# Designing a minibinder for a Clostridium helix-turn-helix domain protein

The target was a helix-turn-helix domain protein from Clostridium.

Target sequence: MVVNRDVIRTLLKENQWSQNELANRVGVSRVTISRILNNKRGAGRKVIGGLIRTFPNQGVSTLFIDIYKNKEEVL

Starting minibinder sequence: MSLKEKIKRRILKVLKENFPKLYRLYFKVFSALVDSYGDDPEANDKDVEEDLSLIFDNMQLDVPNPELIERVKEELIEIFIELVKKVKEEKALQ

The predicted pose of the binder on its target:
């Protein structure tokens, strides 16, 4: 699974957004966002593109790749 | 070997040859894109160009060479356009 769910949840908290608000900004259904965040579904091209557009200051490696898991969480 | 697997192997080769330190980090994203396009007979070349341009504009690469980045982007666009074409051909035979 390619979405970094912990990063996305942190961004929702920082922006005080519901999953419905994220879905509207990404351009998919709330159910789609919920399933991705609960590890029930992989991200398709619309979710990938929408997350990049919604969070343009994060970059691809942050939104989709858990760099910290590869380097231990304390790093 | 399935169409998706053949495409992923070609993408991996391109990434490994051009970004040998970072190719594993980005291969996951492009693999998800292959899966999405491979299941979407309605996708077209414009979708590919937009998606890849967006991803490459937002990739974090150490001291990137713009000419290298553009060449790799163009090569991946060609590969994804081939995928889109083959998916449409498969649907037309049903």
């Amino acid at each position: 699974m390619v979405v970094n769910r912990d990063v996305i949840r942190t961004l929702l908290k920082e922006n005080q957004w519901s999953q419905n608000e994220l879905a509207n900004r990404v351009g998919v259904s709330r159910v789609t966002i919920s399933r991705i965040l609960n590890n029930k579904r992989g991200a398709g091209r619309k979710v990938i593109g929408g997350l990049i557009r919604t969070f343009p200051n994060q970059g691809v490696s942050t939104l989709f790749i858990d760099i910290y898991k590869n380097k231990e969480e304390v790093l | 070997m399935s169409l998706k697997e053949k495409i992923k192997r070609r993408i991996l080769k391109v990434l490994k040859e051009n970004f040998p330190k970072l190719y594993r980090l980005y291969f996951k994203v492009f693999s998800a894109l292959v899966d999405s396009y491979g299941d979407d007979p309605e996708a077209n070349d414009k979708d590919v160009e937009e998606d890849l341009s967006l991803i490459f504009d937002n990739m974090q690469l150490d001291v990137p060479n713009p000419e290298l980045i553009e060449r790799v982007k163009e090569e991946l666009i060609e590969i994804f356009i081939e995928l889109v074409k083959k998916v449409k051909e498969e649907k037309a035979l049903q």

All structures and binding effects described here were computed, and none was measured.

## 1. Y37F

Tyr37, on the binder's second helix, lay against the target's Arg45. The change to phenylalanine kept its ring and removed its hydroxyl. Predicted affinity decreased, so the starting design remained the reference, the best design so far.

Phe37 still touched Arg45, but the binder's Asp47 lost its salt bridge to that arginine. The hydroxyl may have helped organize the polar groups around the target's positive charge.

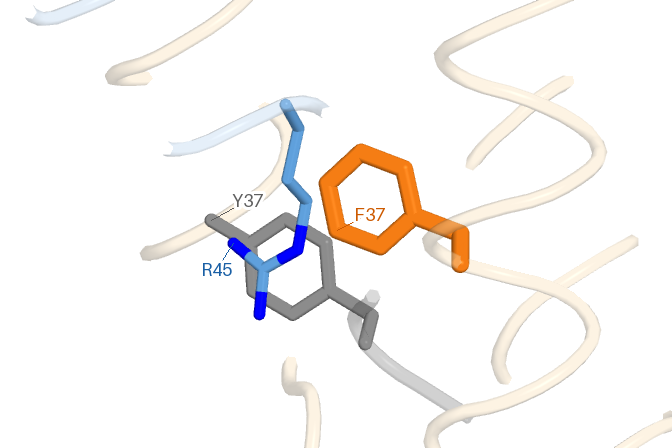
Y37F beside the target's Arg45, with the old side chain in gray, the new one in orange and the target residue in blue. These views use one predicted model apiece and draw its polar contacts as dashes; the text goes by what most predictions agree on, which may be fewer bonds.

## 2. K28Y

Lys28, also on helix 2, only grazed the target's Val2. This candidate replaced it with tyrosine and was far inferior to the reference by the score.

The ring reached the target's Met1, Ile67 and Tyr68, but the binder shifted position. Its Val29 left the target's Phe64, and its Ser36 traded a hydrogen bond to the backbone of target Arg45 for one to the side chain. Making room for a rigid ring probably cost more than the added contacts returned.

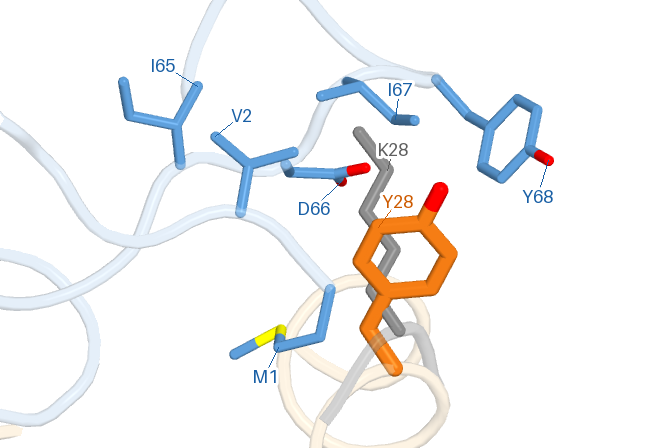
K28Y with target residues including Met1, Val2, Ile67 and Tyr68.

## 3. M59I

On helix 3, the binder's Met59 made only marginal contact with the target's Val60. When it became isoleucine, the modelled interface deteriorated sharply.

Ile59 had equally little contact with Val60, while the binder's Ser36 and Asp47 lost contacts around the target's Arg45. Isoleucine branches next to the backbone and may have suited the helix less well than methionine, but the local contacts did not explain so large a loss.

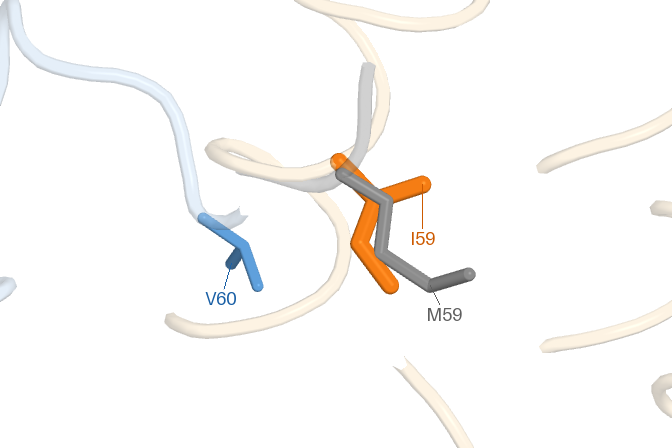
M59I next to the target's Val60.

## 4. Y26F

The binder's Tyr26, on helix 2, rested on the target's Val60 and Ser61. Changing it to phenylalanine was predicted to destabilize the complex.

Phe26 kept Val60 but no longer reached Ser61. Nearby, the binder's Gln60 lost its hydrogen bond to Ser61, and the binder's Asn58 lost its backbone hydrogen bond to Val60. The hydroxyl may have supported this polar patch, and gains such as binder Ile55 meeting target Ile48 and Ile52 apparently did not compensate.

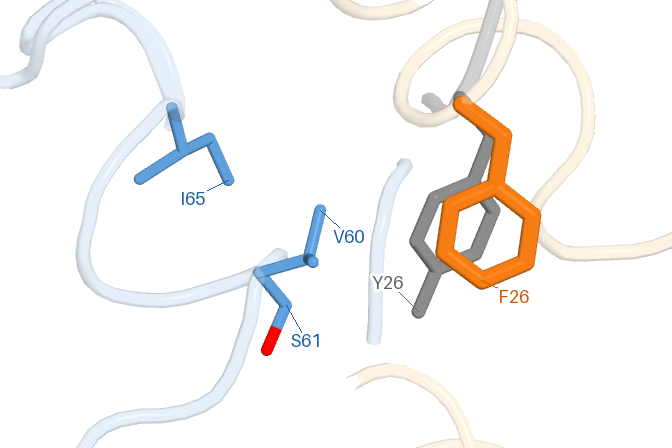
Y26F with the target's Val60, Ser61 and Ile65.

## 5. K28Q

This candidate returned to the binder's Lys28, with its faint contact to the target's Val2, and substituted glutamine. Predicted affinity increased, and K28Q was carried forward in the new reference.

Gln28 lay against the target's Met1 and Tyr68 and formed hydrogen bonds to Asp66 and the backbone of Ile67. Elsewhere, the binder's Lys16 gained a salt bridge to target Glu73, and its Arg24 met target Val74, although some other packing was lost. Tyrosine had reached much the same patch without hydrogen bonding to it. A slim, flexible amide that can both donate and accept hydrogen bonds therefore seemed the better match.

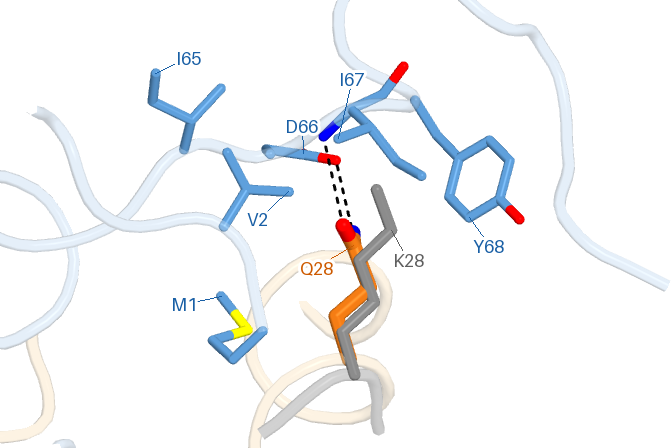
K28Q with target residues including Met1, Asp66, Ile67 and Tyr68.

## 6. L54V

Leu54, on the binder's third helix, covered Gly49, Ile52 and Arg53 along a target helix. With the shorter valine in its place, the candidate was inferior to the new reference by the score.

Val54 retained Ile52 and Arg53 but fell short of Gly49, and the salt bridge from binder Lys16 to target Glu73 disappeared. Glycine leaves a hollow on a helix surface, and leucine's extra length probably helped fill it.

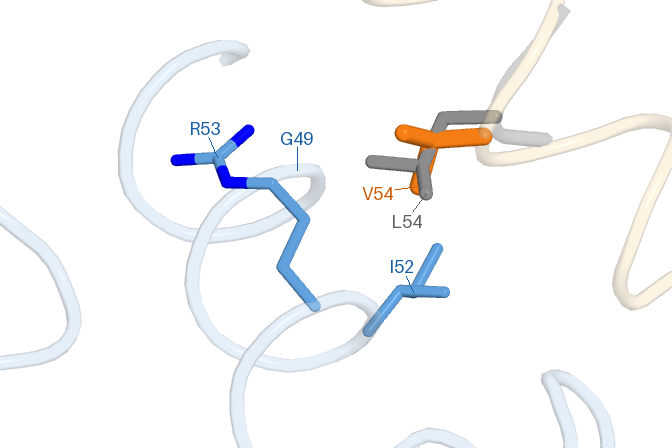
L54V facing the target's Gly49, Ile52 and Arg53.

## 7. I55M

The next binder residue, Ile55, brushed the target's Ile52 and Val60. It was changed to the longer, unbranched methionine, and the modelled interface deteriorated.

Met55 made fuller contact, with the target's Ile48 and Ile52, but the binder's Ser36 lost its hydrogen bond to the backbone of target Arg45. The longer side chain may have disturbed the neighboring fit, and holding a flexible methionine still also carries a cost.

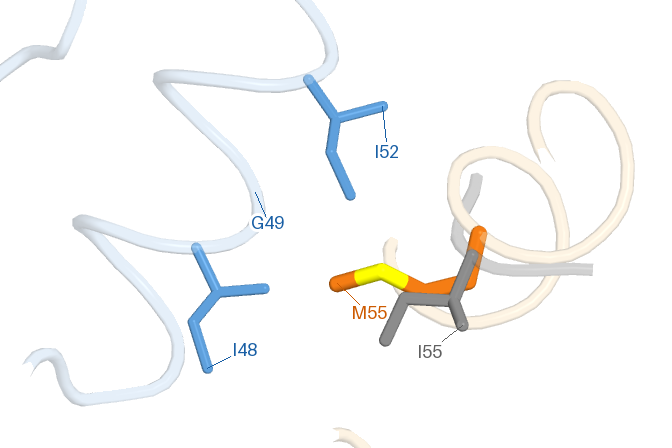
I55M with the target's Ile48, Gly49 and Ile52.

## 8. Y37I

Here the binder's Tyr37, which leaned on the target's Arg45, became isoleucine. Predicted affinity decreased steeply.

Ile37 still touched the arginine, but the hydrogen bond from binder Ser36 to its backbone was lost. An aromatic ring can interact favorably with arginine's flat, charged end in a way that an aliphatic group cannot. Together with Y37F, this suggested that both the ring and the hydroxyl were useful.

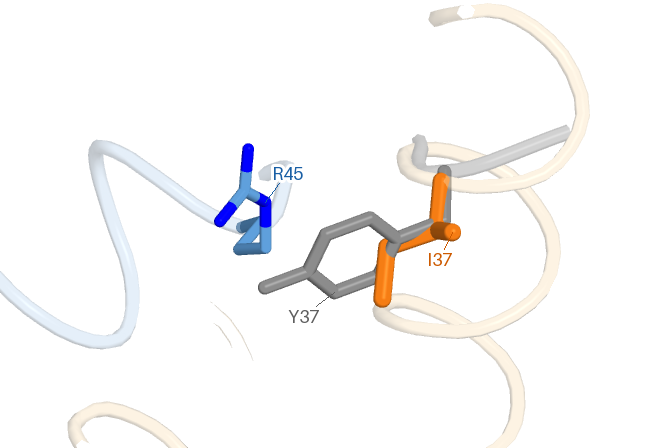
Y37I beside the target's Arg45.

## 9. V29I

In the reference, Val29 on the binder's second helix touched the target's Met1. Isoleucine enlarged it by one carbon, and the candidate was about level with the reference by the score, so the change was not kept.

Ile29 had the same partner. Binder Leu25 gained contact with target Phe64, while binder Lys16 lost its salt bridge. There appeared to be room for the extra carbon, but little to gain from it.

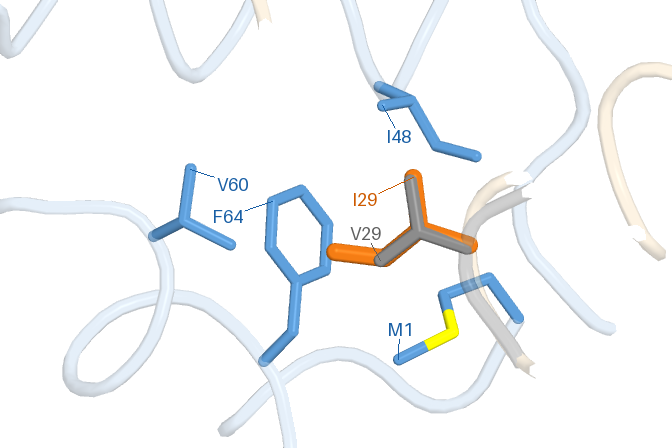
V29I with the target's Met1, Ile48, Val60 and Phe64.

## 10. Y26F

The binder's Tyr26 was again changed to phenylalanine, now in the reference carrying K28Q, where it touched only the target's Val60. Predicted affinity was essentially unchanged, and tyrosine stayed.

Phe26 held the Val60 contact. Elsewhere, new contacts with the target's Leu75 came with losses at its Val74, Met1 and Arg45. Unlike in candidate 4, the tyrosine had no contact with target Ser61 to give up, which may explain why the same change had a different effect in this background.

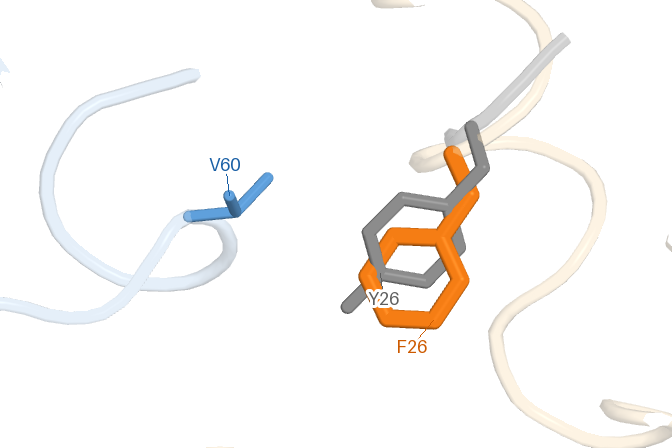
Y26F next to the target's Val60.

## 11. L33D

Leu33, on the binder's second helix, lay alongside the target's Arg45. Replacing it with negatively charged aspartate was predicted to destabilize the complex.

Asp33 formed a salt bridge with Arg45 in place of the packing, and binder Gln28 lost its hydrogen bond to target Asp66. The binder already offered that arginine Asp40 and Asp51. Another acid probably added little, while crowding like charges and removing a useful nonpolar surface.

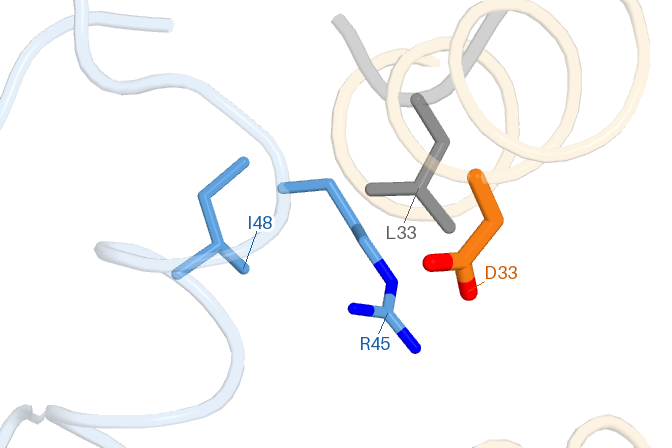
L33D with the target's Arg45 and Ile48.

## 12. N58F

Asn58, on the binder's third helix, touched the target's Ile52, and its backbone hydrogen bonded to that of target Val60. The candidate with phenylalanine here was far inferior by the score.

The binder could not be placed reliably on the target, so there were no new contacts to interpret. One plausible reason was that the ring needed more space than the site allowed.

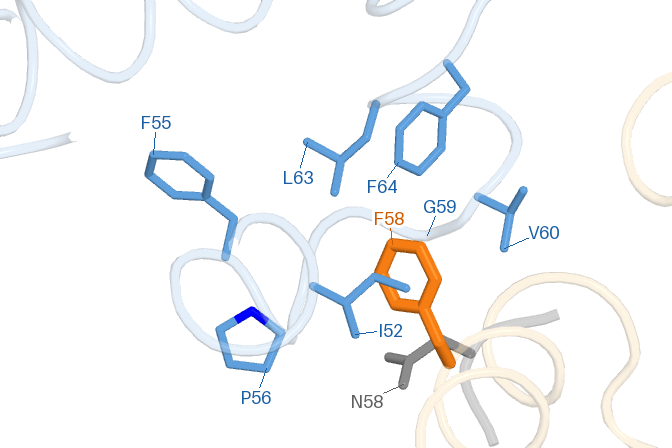
N58F with target residues including Ile52, Phe55, Gly59 and Val60.

## 13. S36D

The binder's Ser36, on helix 2, touched the target's Arg45 and hydrogen bonded to its backbone. After a change to aspartate, predicted affinity decreased.

Asp36 preserved those interactions and added a salt bridge to Arg45. Farther away, however, the binder's Lys16, Arg24 and Gln28 lost contacts with the target's Glu73, Val74 and Met1, respectively. As with L33D, the new ion pair may not have repaid the cost of taking a charge out of water in an already acidic patch.

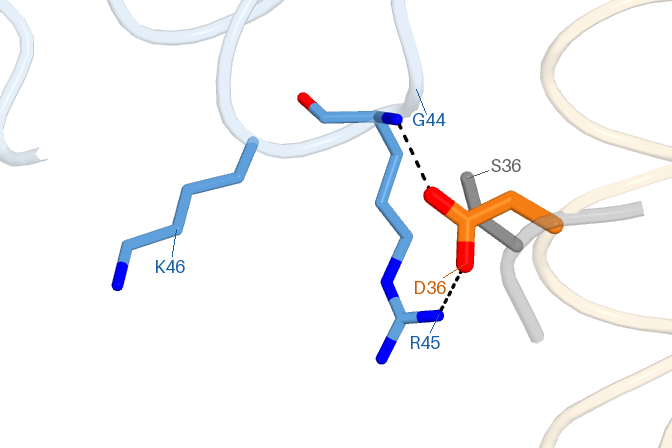
S36D with the target's Gly44, Arg45 and Lys46.

## 14. L25I

Leu25, on the binder's second helix, sat against the target's Val60, Ser61 and Asp66. It became isoleucine, which has the same size but branches differently. The modelled interface deteriorated.

Ile25 touched the target's Phe64 and Asp66 but gave up Val60 and Ser61. Since both side chains are hydrophobic, shape was the likely difference.

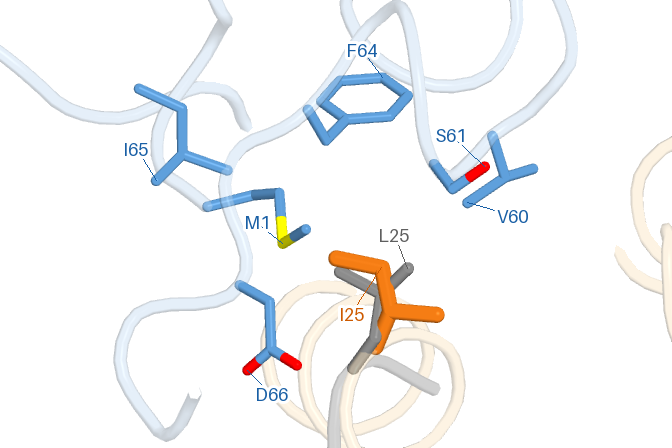
L25I with target residues including Val60, Ser61, Phe64 and Asp66.

## 15. I55Y

This candidate put tyrosine in place of the binder's Ile55, which only skimmed the target's Ile52 and Val60. The change was predicted to destabilize the complex severely.

Tyr55 spread over the target's Ile48, Gly49 and Ile52, while contacts with its Glu73, Val74 and Met1 were lost elsewhere. Methionine had also added local contact and fared worse, so longer side chains here may have pushed the rest of the interface out of alignment.

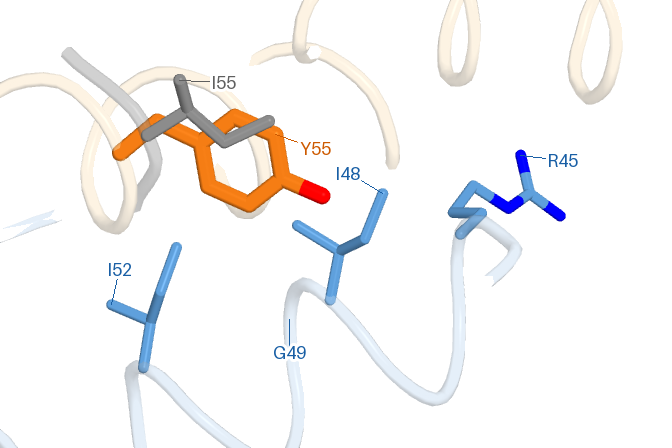
I55Y with the target's Arg45, Ile48, Gly49 and Ile52.

## 16. L25R

The binder's Leu25, in contact with the target's Val60, Ser61 and Asp66, was next changed to arginine. Predicted affinity decreased by a wide margin.

Arg25 touched Ser61 and hydrogen bonded to its backbone, but it lost Val60 and made no salt bridge with Asp66. A long, charged side chain seemed poorly suited to this partly nonpolar site, even with an acid nearby.

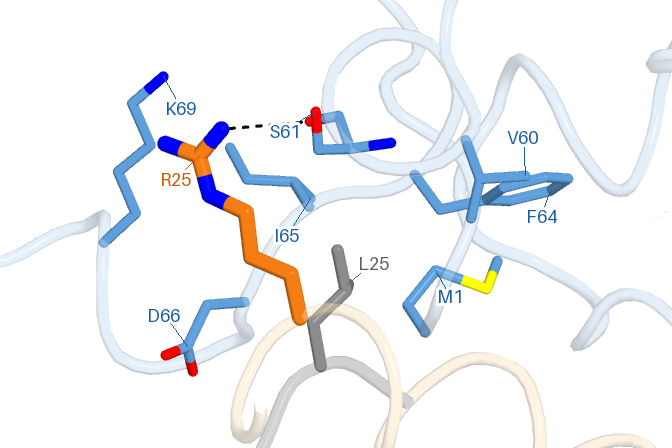
L25R with target residues including Val60, Ser61, Asp66 and Lys69.

## 17. N58A

The binder's Asn58, with its contact to target Ile52 and its backbone hydrogen bond to target Val60, was shortened to alanine. The modelled interface improved, and N58A joined K28Q in the reference.

Ala58 nestled against the target's Ile52 and Gly59, although the backbone hydrogen bond was gone. The binder's Arg24 gained a salt bridge to target Glu73, and its Leu25 reached target Phe64. A methyl group may have let the surfaces fit more closely, and alanine's preference for helices could also have helped.

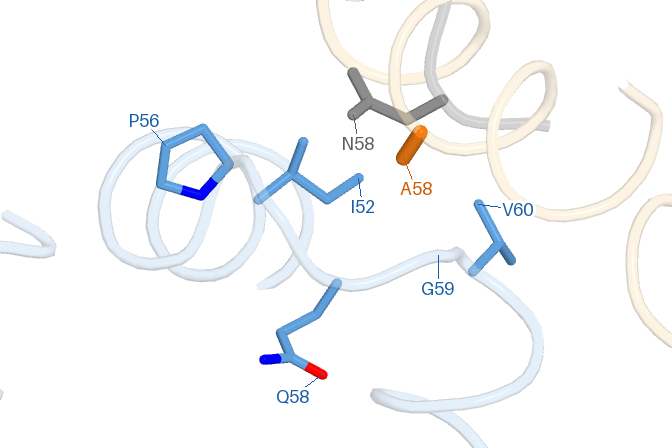
N58A with target residues including Ile52, Gly59 and Val60.

## 18. A58L

The binder's new Ala58, beside the target's Ile52 and Gly59, was enlarged to leucine. This candidate was far inferior by the score, and alanine stayed.

As with phenylalanine, no dependable binding arrangement emerged. Taken together, the variants suggested that alanine's advantage lay in being small rather than simply nonpolar.

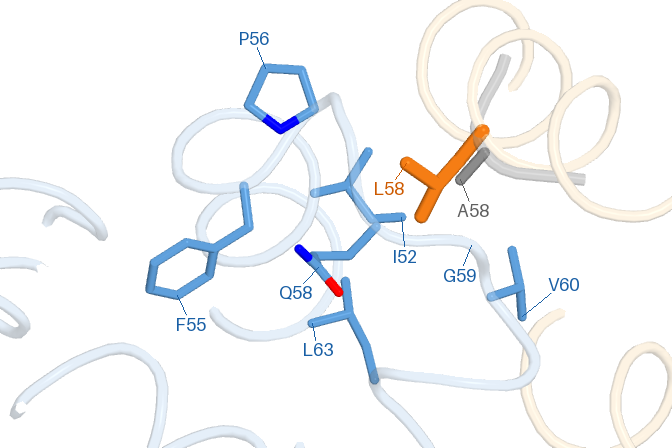
A58L with target residues including Ile52, Phe55, Gly59 and Val60.

## The overall best design and what the predictions favored

The best design was K28Q+N58A. It was far superior to the start by the score, and its interface was predicted with confidence.

Final sequence: MSLKEKIKRRILKVLKENFPKLYRLYFQVFSALVDSYGDDPEANDKDVEEDLSLIFDAMQLDVPNPELIERVKEELIEIFIELVKKVKEEKALQ

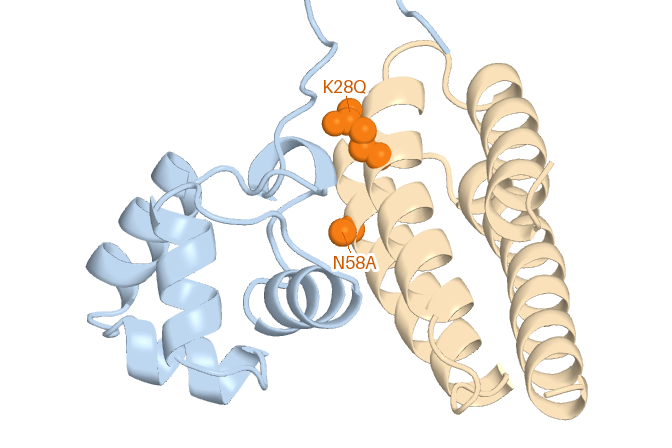
The whole final complex, with the target in pale blue, the binder in pale orange and the K28Q+N58A side chains as orange spheres.

Around the target's Arg45, the predictions favored mixed chemistry from the binder: salt bridges from Asp40 and Asp51, nonpolar packing from Leu33, a small hydrogen-bonding Ser36, and both the ring and hydroxyl of Tyr37.

Along the target surface from Ile48 to Ser61, they favored side chains of closely matched size. On the binder, that meant leucine's reach at 54, a compact isoleucine at 55, a small alanine at 58 and methionine over isoleucine at 59. The binder's Leu61 and Asp62, never varied, added packing and hydrogen bonds in the final model.

Across the target's Val60 to Tyr68 and its Met1, they favored leucine at binder position 25 and a flexible, hydrogen-bonding glutamine at 28. With Gln28 present, position 26 accepted tyrosine or phenylalanine, and 29 accepted valine or isoleucine. The binder's Lys16 and Arg24 paired with target Glu73, though neither was tested directly.

The predictions argued against extra acids at binder positions 33 and 36, charge or altered branching at 25, and bulky side chains at 28, 55 and 58. Several of those changes made an attractive local contact while others slipped away, so the favored side chain was the one that suited the interface as a whole.